The target is the RuBisCO chaperone RbcX from Thermosynechococcus vestitus.

Target sequence: MDVKHIAKQTTKTLISYLTYQAVRTVIGQLAETDPPRSLWLHQFTSQESIQDGERYLEALFREQPDLGFRILTVREHLAEMVADYLPEMLRAGIQQANLQQRCQQLERMTQVSEANVENSNLETPE

Starting nanobody, numbered sequentially along the chain: QVQLQESGGGLVQAGGSLRLSCAASGRTSSIEAMGWYRQAPGKEREFVATIIDDLLTIYADSVKGRFTISRDNAKNTVYLQMNSLKPEDTAVYYCAASDDDSILALLGMPNAFDYWGQGTQVTVSS

Structure prediction before any mutation:
Amino acid sequence: MDVKHIAKQTTKTLISYLTYQAVRTVIGQLAETDPPRSLWLHQFTSQESIQDGERYLEALFREQPDLGFRILTVREHLAEMVADYLPEMLRAGIQQANLQQRCQQLERMTQVSEANVENSNLETPE
Amino acid sequence: QVQLQESGGGLVQAGGSLRLSCAASGRTSSIEAMGWYRQAPGKEREFVATIIDDLLTIYADSVKGRFTISRDNAKNTVYLQMNSLKPEDTAVYYCAASDDDSILALLGMPNAFDYWGQGTQVTVSS
Repeated sequence: MDVKHIAKQTTKTLISYLTYQAVRTVIGQLAETDPPRSLWLHQFTSQESIQDGERYLEALFREQPDLGFRILTVREHLAEMVADYLPEMLRAGIQQANLQQRCQQLERMTQVSEANVENSNLETPE
Repeated sequence: QVQLQESGGGLVQAGGSLRLSCAASGRTSSIEAMGWYRQAPGKEREFVATIIDDLLTIYADSVKGRFTISRDNAKNTVYLQMNSLKPEDTAVYYCAASDDDSILALLGMPNAFDYWGQGTQVTVSS
């Protein structure tokens, strides 16, 4: 699997996630300004699976085009905001996670080594 | 500190239906995501379905169209309605929960979940 393919699959997943976050944002905004429409969108989203974000948006546009456009706008703004932070946060996050894994493995190897020394002293007295 | 308890498992004939329930107790107000996993004898634990908040539902391809995950308004109980059951669905079904609506839950990854139930057996006879 080449790096370009990995990047494309990662982007597809991020678009789906940002679509979900955009819908959640709009539901929250509407709860303050137009509670009946917030409730409608919440129920629509529960009935129309947002797992396929593009198919969900196609269905939404047929029912409420203005909410469809609003979600596209919010989704785009979220993507622009995330783009400023994501490269550095990803690099730093992986370095931190790798450090944690290395530390945990070294601790396990030290504990196993200490146990083996105690057992070998009992089994091979010289 | 969340405890999860599954119920509703049992023996059913192929083509039949079962409804699994998972009740959460403890500090449940922060739960953002809940899901179902299953493990057949000699196989690895397998993603079945996730619900994030009560808006985003995600299904494994093998169960799409047959299983439905849902969550009550109090968000203390998650359900898995299993229809058109097949012998291949035979497994121990585990409930999982997370305080986080992370992208890992969207991907169906088990490390997205901090809390796990003890499991309930589902057996589908041919």

Every structure and binding effect here is a computer prediction, with nothing measured at the bench.

## Three aliphatic residues

The starting nanobody, our first template, has no reliable pose and so no contacts to describe. Does it recognize RbcX better with threonine in place of Leu55, leucine in place of Ile103 and glutamine in place of Leu107?

No, predicted recognition worsens. The mutant's pose is also uncertain, leaving the reason open.

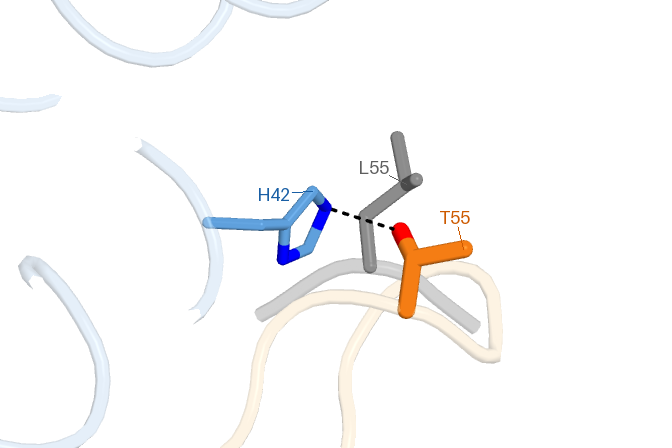
Threonine in place of Leu55 near target His42, with the old binder overlaid on the new pose (old side chain gray, new orange, target blue). Here and below, any dashes link polar atoms that lie close in one sampled model; some don't hold up in repeat predictions, and the text doesn't count them.

## Position 56

Would phenylalanine in place of the binder's Leu56, whose contacts are unknown, tighten or loosen the grip?

Likely neither, by prediction. The larger ring alone does not settle the pose.

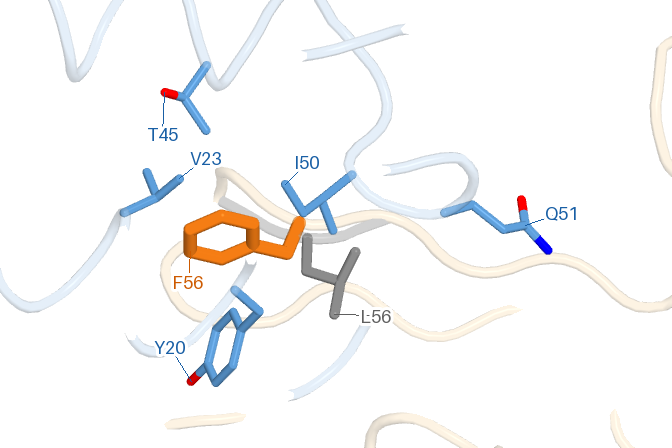
Phenylalanine in place of Leu56, near target Tyr20, Val23 and Ile50.

## Neighbors in CDR2

On the same template, does phenylalanine in place of Leu56 help or hurt when joined by arginine in place of Thr57?

The pair is predicted to help, and this mutant becomes the template. A pose emerges, with binder Phe56 nestled among target Tyr20, Val23, Arg24, Thr45 and Ile50, a largely nonpolar setting suited to a ring. Adding Arg57 makes the difference, though its faint contact with target Ser46 and Ser49 does not explain why.

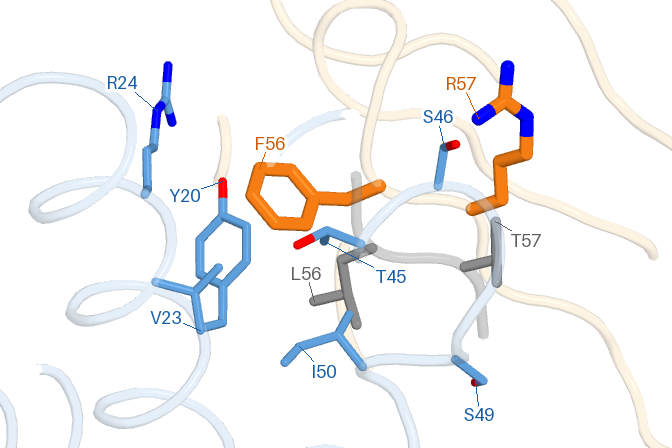
Phenylalanine and arginine in place of Leu56 and Thr57, near target Tyr20, Ser46 and Ser49.

## Two isoleucines

Binder Ile58 rests on target Gln51, and Ile103 on target Thr13 and Tyr17. Is asparagine in place of Ile58, with glutamate in place of Ile103, favorable for binding?

It is predicted to be strongly unfavorable, and the pose becomes unreliable. Polar replacements probably cost nonpolar packing at one or both sites.

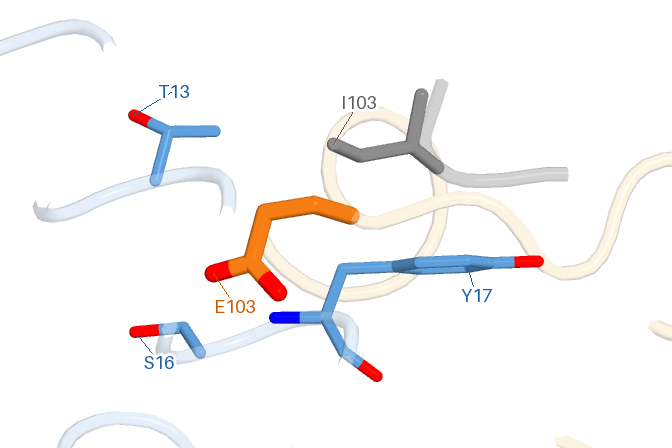
Glutamate in place of Ile103, near target Thr13, Ser16 and Tyr17.

## Positions 52, 56 and 57

Binder Ile52 and Phe56 both touch target Tyr20, while Arg57 grazes two serines. Do methionine in place of Ile52, tyrosine in place of Phe56 and threonine in place of Arg57 undermine the template?

Yes, predicted binding weakens. Tyr56 hydrogen-bonds to target Ser16 but leaves Val23, Arg24 and Thr45. Its hydroxyl may draw the ring out of position, though losing Arg57 could matter as much.

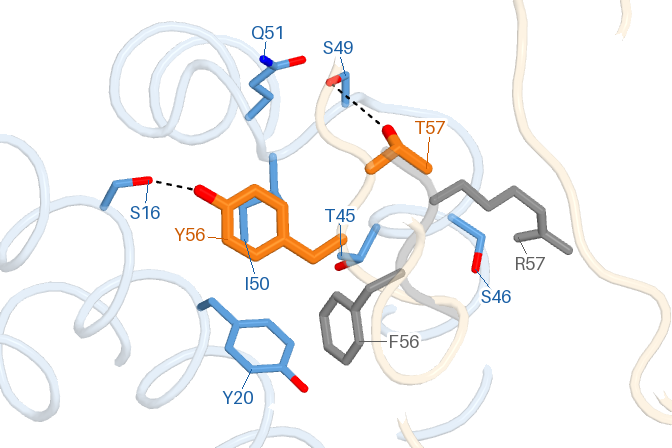
Tyrosine and threonine in place of Phe56 and Arg57, near target Ser16, Tyr20 and Ser49.

## The charge at 101

Binder Asp101 hydrogen-bonds to target Tyr20 and forms a salt bridge with Arg24. Does leucine in place of Asp101 improve recognition?

No, predicted recognition is about the same, and the template stays. Leucine loses both polar links but still lies against target Tyr20, where its nonpolar surface may compensate.

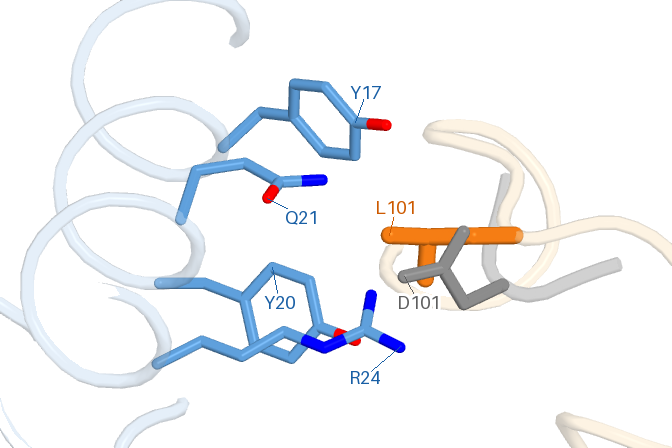
Leucine in place of Asp101, near target Tyr20 and Arg24.

## Positions 59 and 103

Binder Tyr59 makes a backbone hydrogen bond to target Gln51, and Ile103 touches target Thr13 and Tyr17. Would glutamine in place of Tyr59 and methionine in place of Ile103 tighten or loosen the grip?

Neither, the prediction suggests, so they are not kept. The backbone bond survives, and flexible Met103 retains isoleucine's partners while reaching target Leu14.

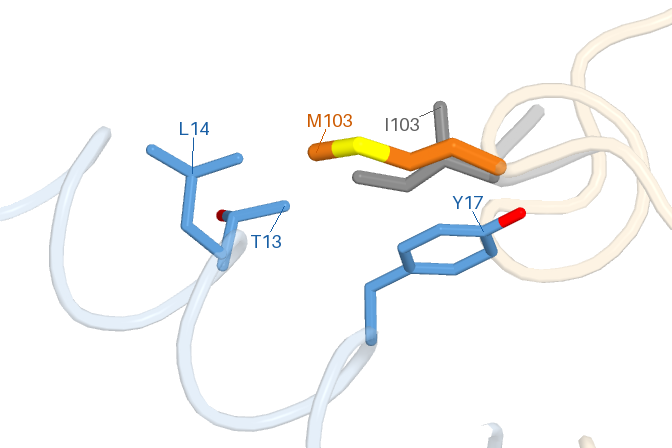
Methionine in place of Ile103, near target Thr13, Leu14 and Tyr17.

## Tyrosine at 103

Does tyrosine in place of the binder's Ile103, against target Thr13 and Tyr17, help or hurt?

It hurts predicted binding, and no dependable pose remains. A rigid ring with a polar tip may fit this stretch of helix poorly.

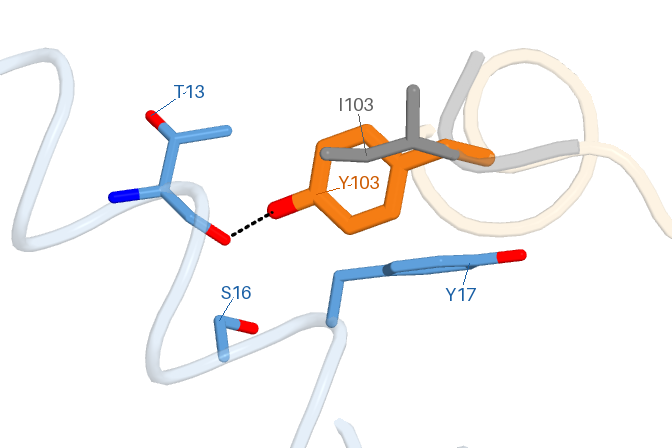
Tyrosine in place of Ile103, near target Thr13, Ser16 and Tyr17.

## Positions 53, 57 and 58

Binder Asp53 pairs with target Arg24, Arg57 skims target Ser46 and Ser49, and Ile58 meets target Gln51. Are asparagine in place of Asp53, isoleucine in place of Arg57 and tyrosine in place of Ile58 favorable together?

They are modelled as unfavorable. The salt bridge from position 53 disappears, and binder Phe56 slips off target Val23 and Arg24, perhaps outweighing new hydrogen bonds to target Tyr20, Ser46 and Ser49.

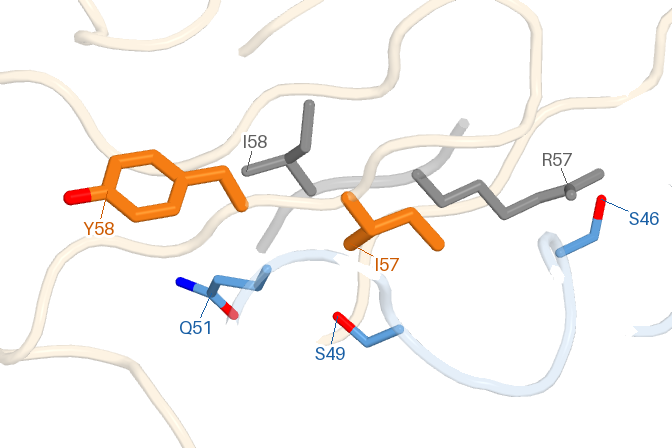
Isoleucine and tyrosine in place of Arg57 and Ile58, near target Ser46, Ser49 and Gln51.

## Two leucines

Binder Leu55 touches target Ile27, His42, Thr45 and Ser46, while Leu106 touches target Tyr17 and Tyr20. Do methionine in place of Leu55 and alanine in place of Leu106 undermine the template?

No, the mutant keeps pace in the prediction, without replacing it. Met55 picks up target Tyr20 as Ala106 lets it go, possibly an even trade.

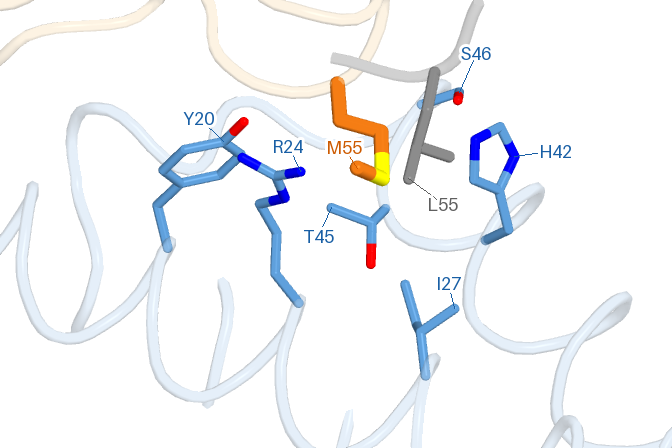
Methionine in place of Leu55, near target Tyr20, Ile27 and His42.

## Position 58 alone

Does tyrosine in place of the binder's Ile58, beside target Gln51, improve recognition by itself?

Yes, predicted recognition improves greatly, giving a new template. Tyr58 covers target Ile50 as well as Gln51, and this broader packing seems to outweigh a lost salt bridge between binder Asp53 and target Arg24. The earlier triple mutant containing Tyr58 therefore probably suffers from its other mutations.

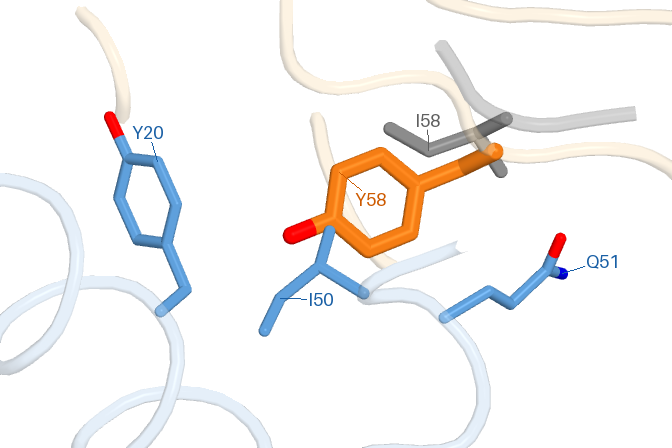
Tyrosine in place of Ile58, near target Tyr20, Ile50 and Gln51.

## Positions 55 and 102

Binder Leu55 now sits against target His42, Thr45 and Ser46, and Ser102 brushes target Tyr17. Would isoleucine in place of Leu55 and tyrosine in place of Ser102 tighten or loosen the grip?

They loosen the modelled grip. Both positions keep their partners, so the contacts offer no explanation.

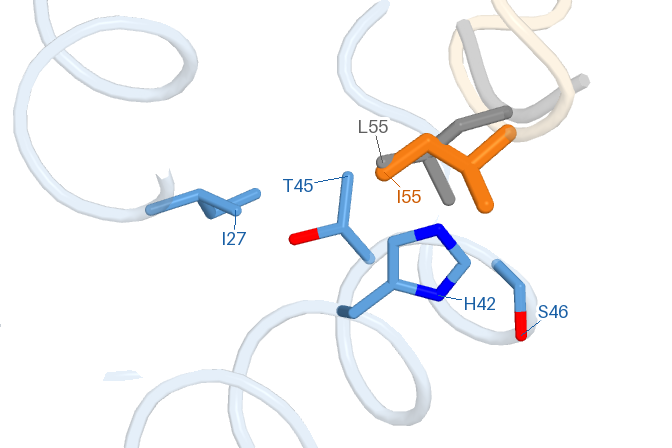
Isoleucine in place of Leu55, near target His42, Thr45 and Ser46.

## Two rings and a proline

Binder Ile52 touches target Tyr20, Arg57 skims the target loop around Ser49, and Ile103 meets target Thr13 and Tyr17. Do phenylalanine in place of each isoleucine and proline in place of Arg57 help or hurt?

They hurt badly in the prediction, leaving no trustworthy pose. Proline may distort CDR2, or Phe103 may crowd the target helix.

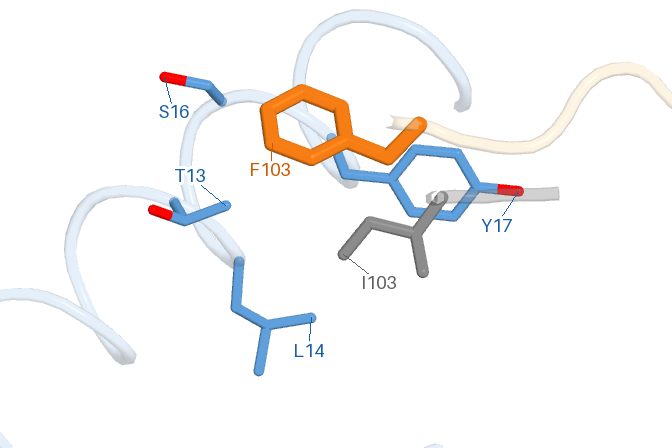
Phenylalanine in place of Ile103, near target Thr13, Leu14 and Tyr17.

## Positions 59, 101 and 107

Binder Asp101 now bonds with target Tyr17, Tyr20, Gln21 and Arg24. Tyr59 holds target Gln51, and Leu107 rests on target Thr13. Are serine in place of Tyr59, glutamate in place of Asp101 and serine in place of Leu107 favorable?

The computed effect is strongly unfavorable. Ser59 and Glu101 keep their partners, but Ser107 scarcely reaches target Thr13. Lost packing there is one plausible cause.

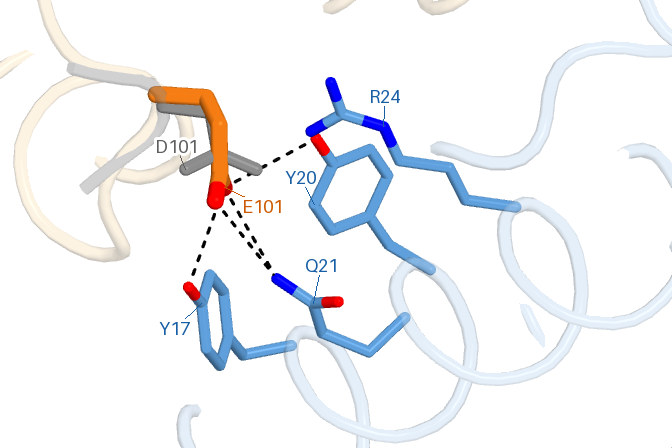
Glutamate in place of Asp101, near target Tyr17, Tyr20, Gln21 and Arg24.

## Positions 56 and 103

Binder Phe56 fills the patch around target Val23, and Ile103 lies on target Thr13 and Tyr17. Do methionine in place of Phe56 and phenylalanine in place of Ile103 undermine the template?

Yes, predicted binding falls sharply. Phe103 adds target Leu14, but Met56 misses target Val23, Arg24 and Thr45, and binder Tyr58 loses target Ile50. A slender chain probably fills the ring's space poorly, though either mutation could be responsible.

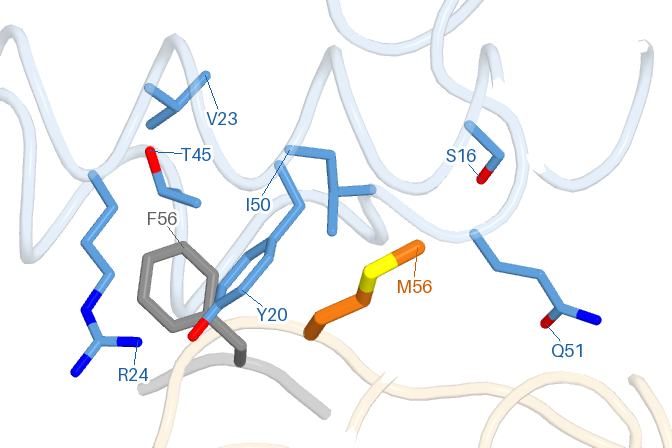
Methionine in place of Phe56, near target Tyr20, Val23, Arg24 and Thr45.

## One mutation in each CDR

Binder Glu32 forms a salt bridge with target Arg24, Ile52 touches target Tyr20, and Ser98 has no lasting target contact. Do tyrosine in place of Glu32, phenylalanine in place of Ile52 and glycine in place of Ser98 improve recognition?

Yes, predicted recognition improves, and all three enter the template. Tyr32 lies along target Arg24 and hydrogen-bonds to it and to Tyr20, which binder Phe52 also touches. Combining packing with hydrogen bonds may beat the salt bridge, but the credit cannot be divided.

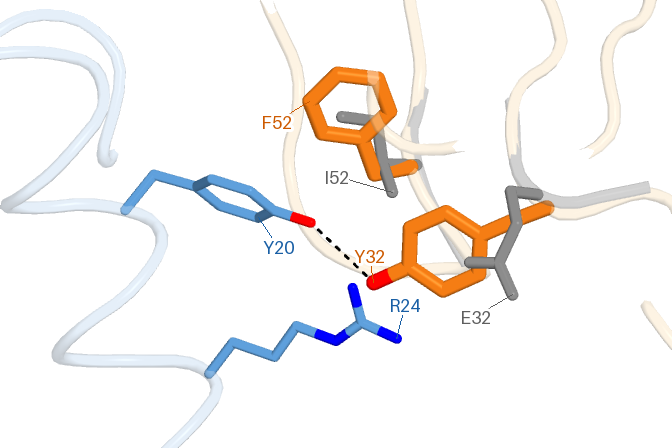
Tyrosine and phenylalanine in place of Glu32 and Ile52, near target Tyr20 and Arg24.

## Tryptophan at 103

Would tryptophan in place of the binder's Ile103, still on target Thr13 and Tyr17, tighten or loosen the grip?

It loosens the predicted grip greatly. Trp103 trades target Thr13 for Leu14, the pose shifts, and binder Phe56 loses target Val23 and Arg24. Bulk in one loop apparently unseats another.

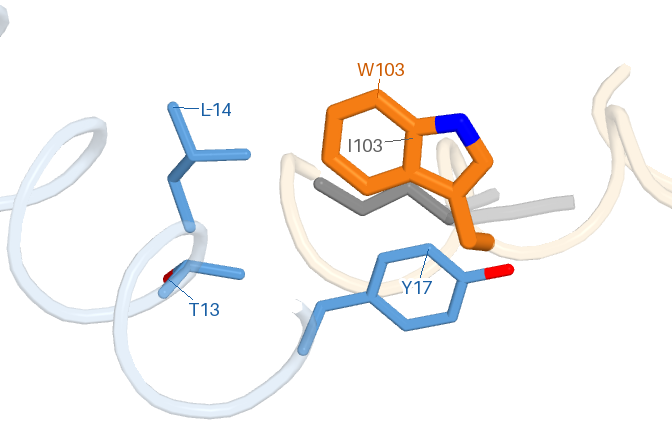
Tryptophan in place of Ile103, near target Thr13, Leu14 and Tyr17.

## Positions 57 and 102

Binder Arg57 only grazes the target around Ser49, as Ser102 does at target Tyr17. Do threonine in place of Arg57 and methionine in place of Ser102 help or hurt?

They hurt modelled binding severely. Thr57 gains a backbone hydrogen bond to target Ser49 and Met102 reaches target Tyr20, but binder Tyr32 loses its hold on target Tyr20 and Arg24. Methionine may displace it, and removing Arg57 may contribute.

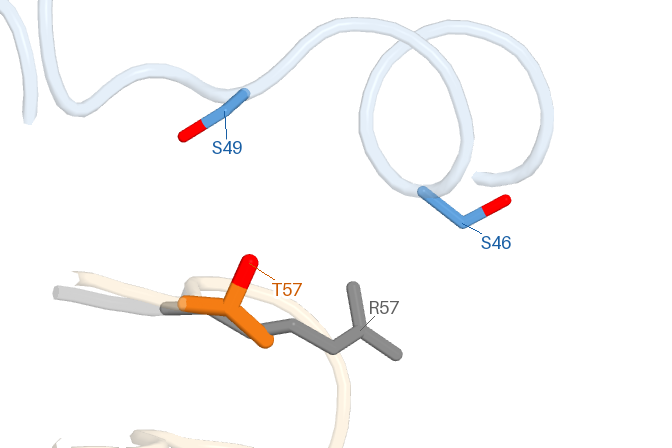
Threonine in place of Arg57, near target Ser46 and Ser49.

## Revisiting 59, 101 and 107

Binder Tyr59, Asp101 and Leu107 still meet target Gln51, the Tyr20 region and Thr13, respectively. Are serine in place of Tyr59, glutamate in place of Asp101 and threonine in place of Leu107 favorable?

The prediction is strongly unfavorable. Thr107 hardly reaches target Thr13, Glu101 loses target Tyr20, and binder Tyr32 loses its contacts. As with serine, a short polar residue at 107 may be part of the cost.

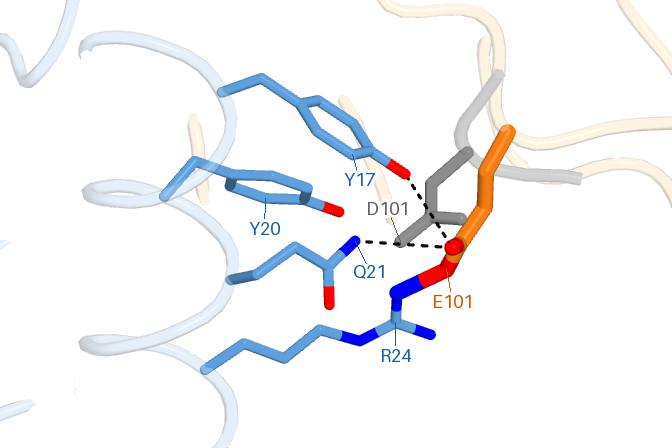
Glutamate in place of Asp101, beside target Tyr17, Tyr20, Gln21 and Arg24.

## What RbcX wants from a binder

The best design carries Tyr32, Phe52, Phe56, Arg57, Tyr58 and Gly98. It has a confident pose and is predicted to bind far better than the start.

Its sequence: QVQLQESGGGLVQAGGSLRLSCAASGRTSSIYAMGWYRQAPGKEREFVATIFDDLFRYYADSVKGRFTISRDNAKNTVYLQMNSLKPEDTAVYYCAAGDDDSILALLGMPNAFDYWGQGTQVTVSS

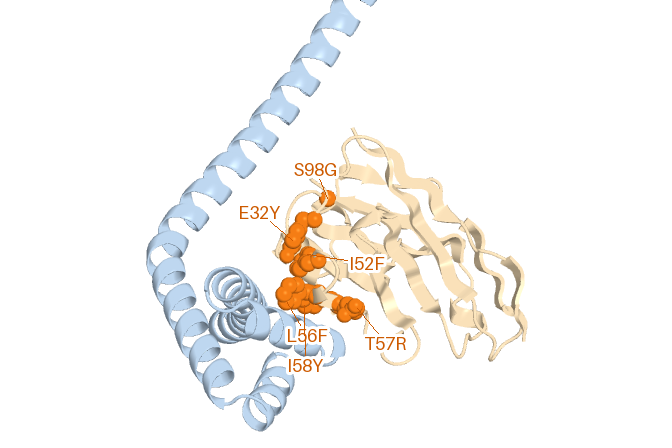
The final complex, with the target pale blue, the binder pale orange and mutated side chains as orange spheres.

The predictions favor aromatic binder residues around the target's Tyr20–Arg24 helical face and Ile50–Gln51 loop: Phe56 between the two, Tyr58 on the loop, and Tyr32 and Phe52 on the helix. Binder Asp54 and Leu55 engage target His42, while Asp101 supplies polar links, although leucine matches it in an earlier template. Arg57 looks worth keeping despite its light contacts.

Along target Thr13 and Tyr17, the predictions favor medium-sized nonpolar side chains: isoleucine or perhaps methionine at binder position 103, and leucine at 107. They argue against bulky rings at 103. With less certainty, since those mutations come in groups, they also discourage a negative charge there, polar residues at 107, and anything that pulls binder Phe56 away from target Val23 and Arg24.